An arginine with a lysine for its neighbour marked one side of this site, and a phenylalanine and a tyrosine on a helix gave the other side an aromatic face. The target was the protein component of ribonuclease P from Cyanophyceae, and the binder was a nanobody. All structures and binding effects described here were predicted by computation, and none was measured.

Target sequence: MSLARQYRLRSPKAFTQVYRAGKRAGARCLAIKALKLPEQAQSGCSGSRFGISISRKVSKKAVVRNRIKRQIRAALRSLLPQVQAGWQVVISVRSAGAACQYDEFLRELEKLLAKLEVIDGRP

Starting nanobody: QVQLVESGGGLVQAGGSLRLACIASGRTESIFAMAWFRQAPGKEREFVAAIRSGVDDTYYGESVKGRFTISRDNAKNTVYLQMNRLKPEDTAVYFCAARSEFHPDVSDKDEYDFWGQGTQVTVSS

Numbering ran sequentially along each chain, without an antibody scheme. At the start, the binder's CDR1 and CDR2 met the target helix carrying P12, F15, T16 and R20. CDR3 covered the target's F15 and Y19 and set acidic side chains against its R56, K57 and K69. Every edit was to the binder, and each trial was compared with the best design so far, called the reference.

Trial 1, E29V+E111Y, ranked far worse than the starting design. In CDR3, E111 had hydrogen-bonded to the target's S55 and to the backbone of its R56. Tyrosine lay against target S55 and K57 but made neither bond. In CDR1, E29 had only grazed target P12, and valine made no lasting contact. The lost hydrogen bonds seemed the likelier cause.

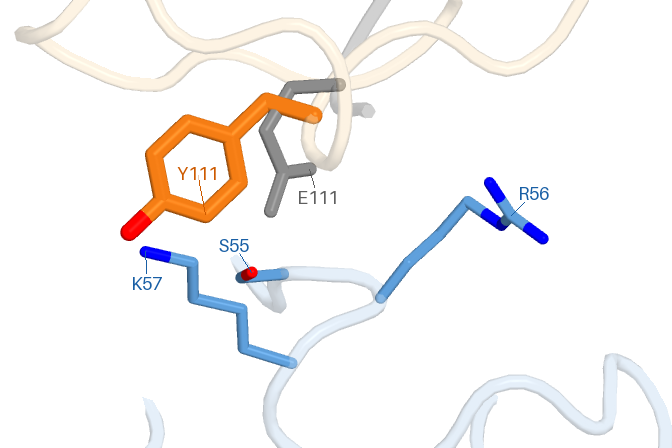
E111Y near target S55, R56 and K57, with the old side chain gray, the new one orange and target residues blue. Each close-up shows one of several predicted models, with close polar atoms joined by dashes; the description keeps to bonds found in a majority of the models.

In trial 2, D57Y+D113W was predicted to be tolerated, ranking about level with the reference, which was kept. D57 in CDR2 and D113 in CDR3 gave up salt bridges to the target's R20 and R56. Instead, Y57 rested against target T16 and R20, and W113 against R56, while the binder's V55 reached target K13. Aromatic packing may have offset the lost charge pairs, or one edit may have masked the other.

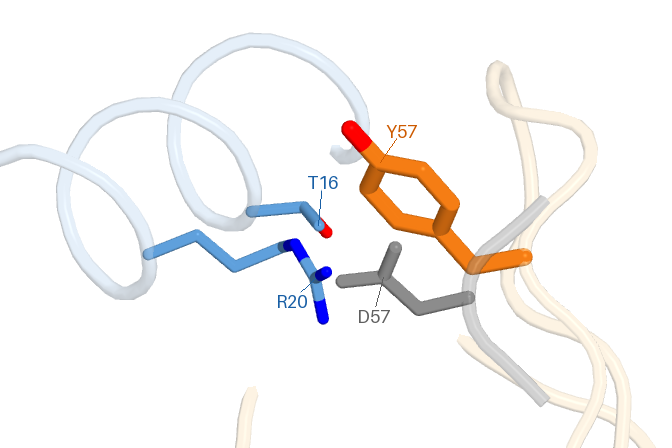
D57Y with target T16 and R20.

H103L+D110E ranked better in trial 3 and became the reference. Within CDR3, leucine lost the histidine's contact with target S55, and E110 merely brushed target R56 and K60, where D110 had made a backbone hydrogen bond to R56. The binder's R99 gained a hydrogen bond to the backbone of target I54 but came near the like-charged R56, and its F102 lost a backbone bond to target S53. These mixed changes did not explain the gain.

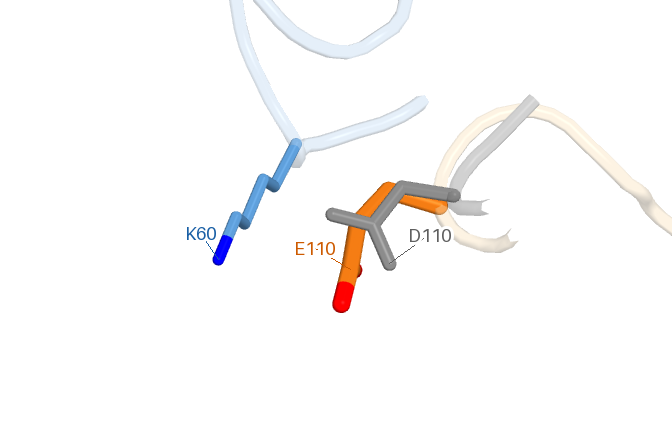
D110E with target K60.

Trial 4 introduced G54F+P104F, which was predicted to be severely damaging. In CDR2, F54 pressed against the target's P12 and K13, where glycine had only skimmed K13, and the binder's S53 lost its contact with P12. In CDR3, F104 kept the proline's contact with target Y19 and added S92. Since glycine and proline both shape a backbone, the extra contact may have come at the expense of loop geometry.

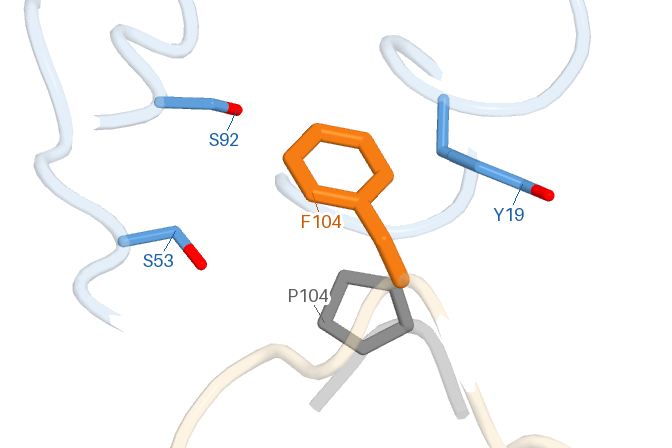
P104F among target Y19, S53 and S92.

With F102L+P104S, trial 5 also ranked far worse. The binder's F102 had lain against target F15 and Y19, with P104 also against Y19. The variant could not be placed reliably on the target, so its contacts were unknown. A smaller, nonaromatic side chain and a flexible polar one plausibly covered this aromatic patch less well.

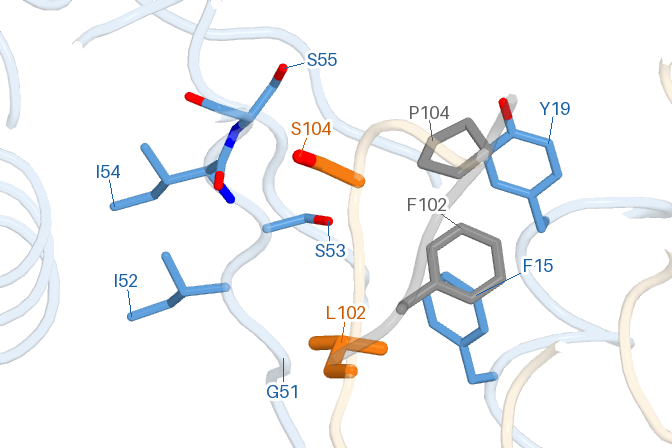
F102L+P104S with target F15, Y19 and the stretch from G51 to S55.

The pair in trial 6, V55T+Y112K, was predicted to be advantageous and was carried forward. In CDR2, threonine kept the similarly shaped valine's contacts with target K13 and T16. In CDR3, K112 made a backbone hydrogen bond to target R56, which tyrosine had hardly reached. The binder's E110 and F102 regained backbone bonds to target R56 and S53, and its L103 met target S55, although R99 lost its bond to target I54. This suggested a better-seated CDR3, without showing which edit was responsible.

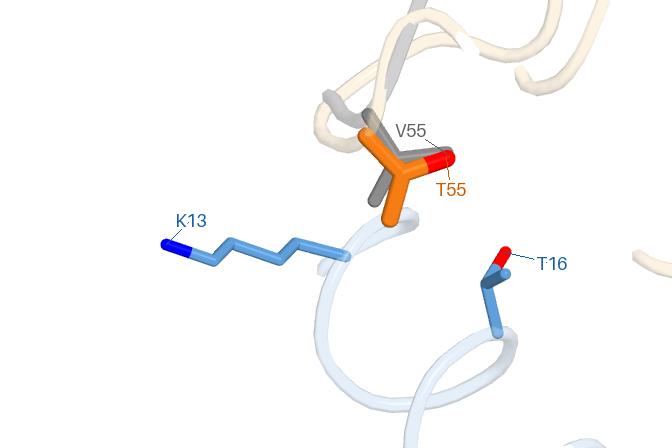
V55T beside target K13 and T16.

Trial 7, Y59F+L103F, was predicted to bind more weakly. The binder's position 59 made no lasting target contact with either ring, and F103 met target S55 as leucine had. Further along CDR3, however, E111 and K112 lost backbone hydrogen bonds to target R56, and E111 stopped packing against it, while R99 recovered its bond to target I54. The bulkier ring at 103 may have shifted the loop.

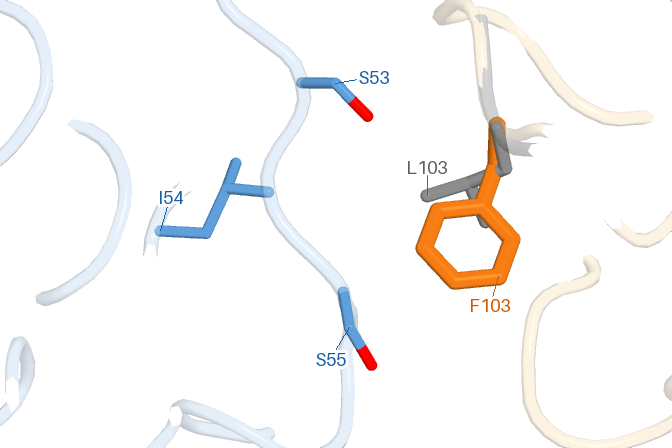
L103F alongside target S53, I54 and S55.

A33S+D57Y, in trial 8, was predicted to bind more tightly and became the new reference. Position 33 in CDR1 had no persistent target contact before or after. Y57 replaced the salt bridge to target R20 with a hydrogen bond to it and packed against both T16 and R20, as suited a broad ring tipped with a hydroxyl. That made tyrosine the more visible explanation, but it had come out level in trial 2 with a different partner, and S33 could have helped indirectly.

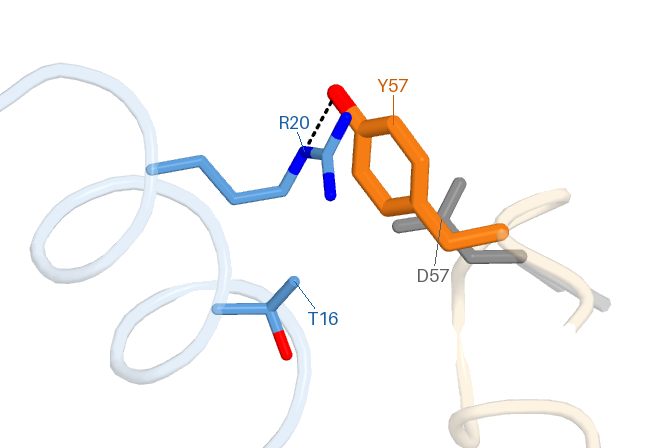
D57Y next to target T16 and R20.

Trial 9 tested S53L+Y57E and ranked worse. E57 restored a salt bridge to target R20 and still lay against it, but lacked the tyrosine's contact with T16. The binder's L53 lost the serine's contact with target P12, and its R52 left T16, although F32 picked up target S11. Charge pairing apparently did not make up for the thinner CDR2 coverage of the helix.

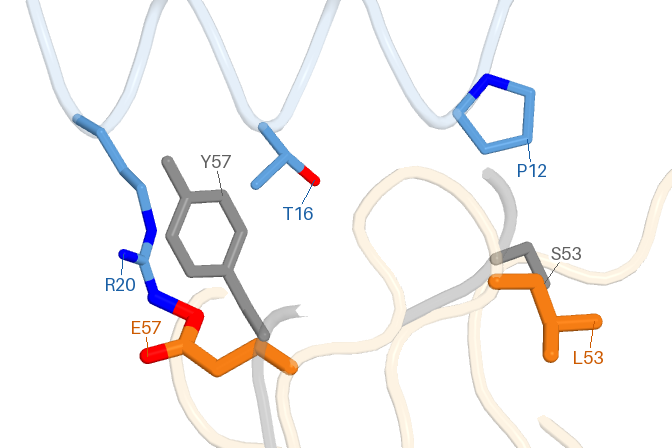
Y57E+S53L with target P12, T16 and R20.

In trial 10, F32L+Y57G was predicted to be highly damaging. F32 in CDR1 had covered the target's P12 and F15, and Y57 its T16 and R20. No dependable binding mode emerged for the variant. It had lost an aromatic ring toward each end of the helix contact, and either loss could have mattered.

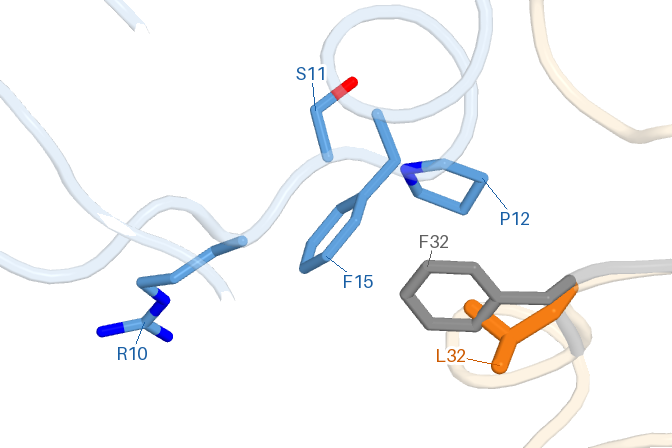
F32L, laid onto the earlier design's pose, with target R10, S11, P12 and F15.

R52Q+Y57Q ranked worse in trial 11. The binder's R52 had rested against target T16, and glutamine made no lasting contact there. Q57 only grazed target R20, without the tyrosine's hydrogen bond or its reach to T16. As in trial 9, the binder's F32 gained target S11 while two CDR2 side chains withdrew from T16, which hinted that covering this threonine was worthwhile.

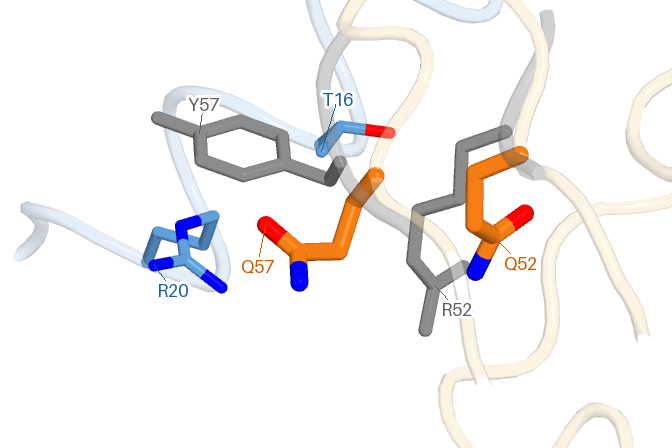
Y57Q+R52Q near target T16 and R20.

Trial 12, P104R+E111M, was predicted to bind far more weakly. P104 had sat against target Y19, and E111 had been hydrogen-bonded to target S55 and R56. The modelled placement was too uncertain to give new contacts. Methionine lacked the carboxylate that accepted hydrogen bonds, and arginine brought positive charge toward an already basic target, so both edits were plausible causes.

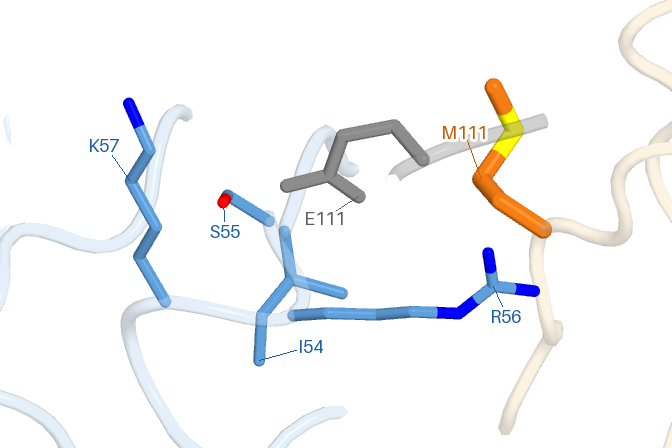
E111M, laid onto the earlier design's pose, with target I54, S55, R56 and K57.

For trial 13, R99K+L103G was predicted to be damaging. K99 made no lasting target contact, ending the close approach between the binder's R99 and the like-charged target R56. G103 lost the leucine's contact with target S55 and only brushed target S53. The binder's F102 and E111 also lost backbone hydrogen bonds to target S53 and R56. A looser CDR3 may have outweighed any relief from repulsion.

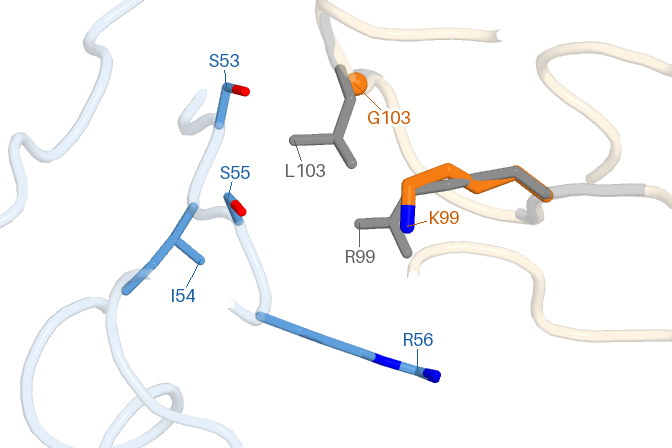
L103G+R99K with target S53, I54, S55 and R56.

Y57I+D105V ranked far worse in trial 14, and the variant had no reliable placement. Isoleucine could not supply the tyrosine's hydrogen bond to target R20. D105 in CDR3 had made no steady contact, so contacts gave no account of its role, though it may have supported the loop or complemented the target's positive charge.

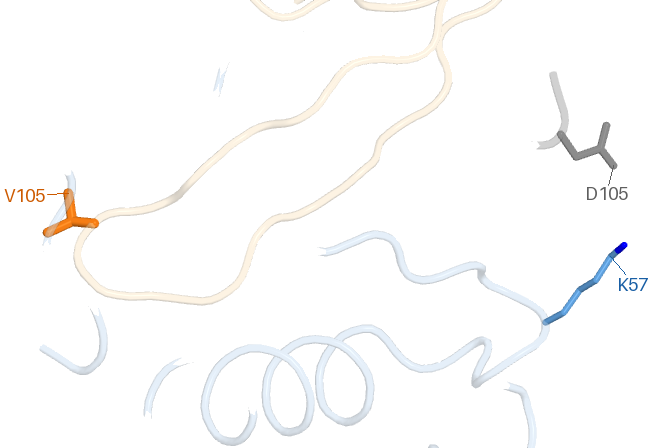
D105V, laid onto the earlier design's pose, with target K57.

In trial 15, F32S+D105K was predicted to be severely damaging. Serine removed the ring that had covered target P12 and F15, and lysine reversed a charge in CDR3 at a position without lasting target contact. The complex was again too uncertain to interpret. Positions 32 and 105 had each appeared in another strongly unfavorable pair, so the blame could not be divided.

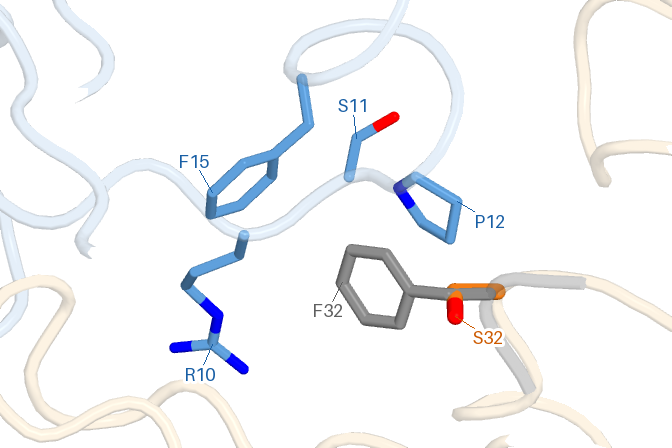
F32S, laid onto the earlier design's pose, with target R10, S11, P12 and F15.

Trial 16 combined S53I+F102H and was predicted to bind much more weakly, with no trustworthy arrangement of the complex. The binder's S53 had touched target P12, and its F102 had met target F15 and Y19 while making a backbone bond to target S53. Histidine was probably too small or polar for the aromatic patch, and isoleucine may have crowded CDR2.

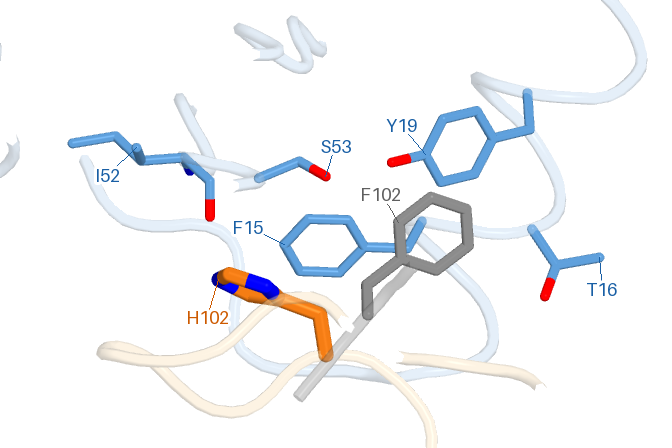
F102H with target F15, T16, Y19, I52 and S53.

G54P+E111D, in trial 17, ranked far worse. The shorter D111 kept the glutamate's hydrogen bonds to target S55 and R56 but no longer packed against R56. The binder's P54 met target P12 and K13, its L103 reached target I54, and its S53 lost P12, as in trial 4. With so much preserved, the contacts poorly explained the size of the drop, though proline may have strained a turn that needed glycine.

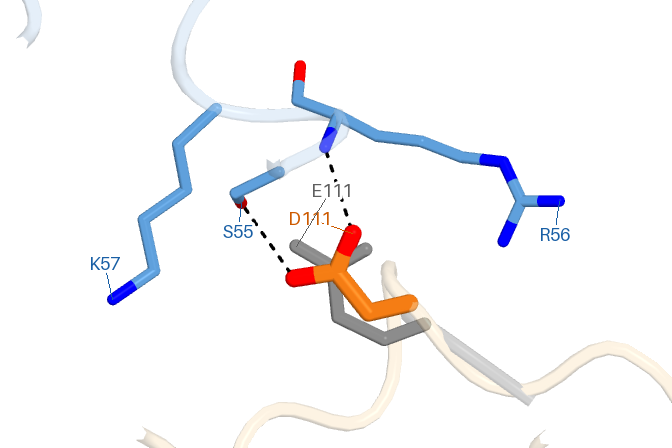
E111D with target S55, R56 and K57.

The best design overall was the reference from trial 8, carrying A33S+V55T+D57Y+H103L+D110E+Y112K. It ranked far better than the start, and its predicted interface was confident.

Final nanobody: QVQLVESGGGLVQAGGSLRLACIASGRTESIFSMAWFRQAPGKEREFVAAIRSGTDYTYYGESVKGRFTISRDNAKNTVYLQMNRLKPEDTAVYFCAARSEFLPDVSDKEEKDFWGQGTQVTVSS

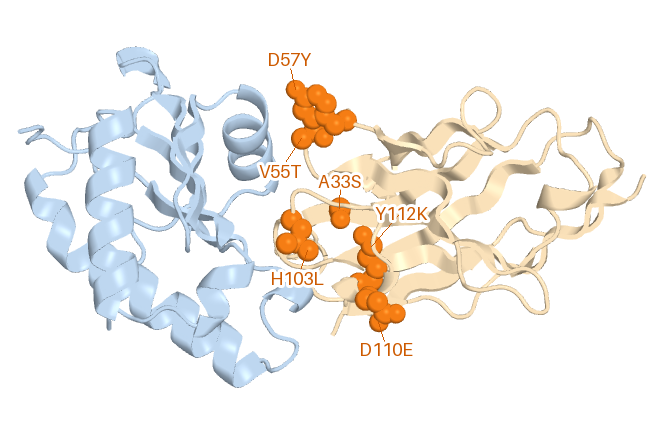
The final complex, with the target pale blue, the binder pale orange and side chains that differ from the start as orange spheres.

Because every trial changed two residues, the preferences at single positions remained inferences. Along the target's helix, the predictions favored phenylalanine at binder positions 32 and 102 to cover P12, F15 and Y19, with proline at 104 also against Y19. In CDR2 they favored tyrosine at 57, spanning target T16 and R20, with R52 and T55 also meeting T16, a small serine at 53 and glycine at 54.

Around the target's S55 and R56, the predictions favored a medium-sized leucine at binder position 103, glutamate at 111 for both hydrogen bonding and packing, and backbone hydrogen bonds from E110 and K112. The binder's E101, D108 and D113 paired with target K69, K57 and R56, although the first two were never edited and the third was replaced in a tolerated pair. The predictions argued against shrinking the aromatic side chains, replacing G54, P104, D105 or E111, and adding bulk or charge pairs at the cost of helix coverage or the CDR3 backbone bonds.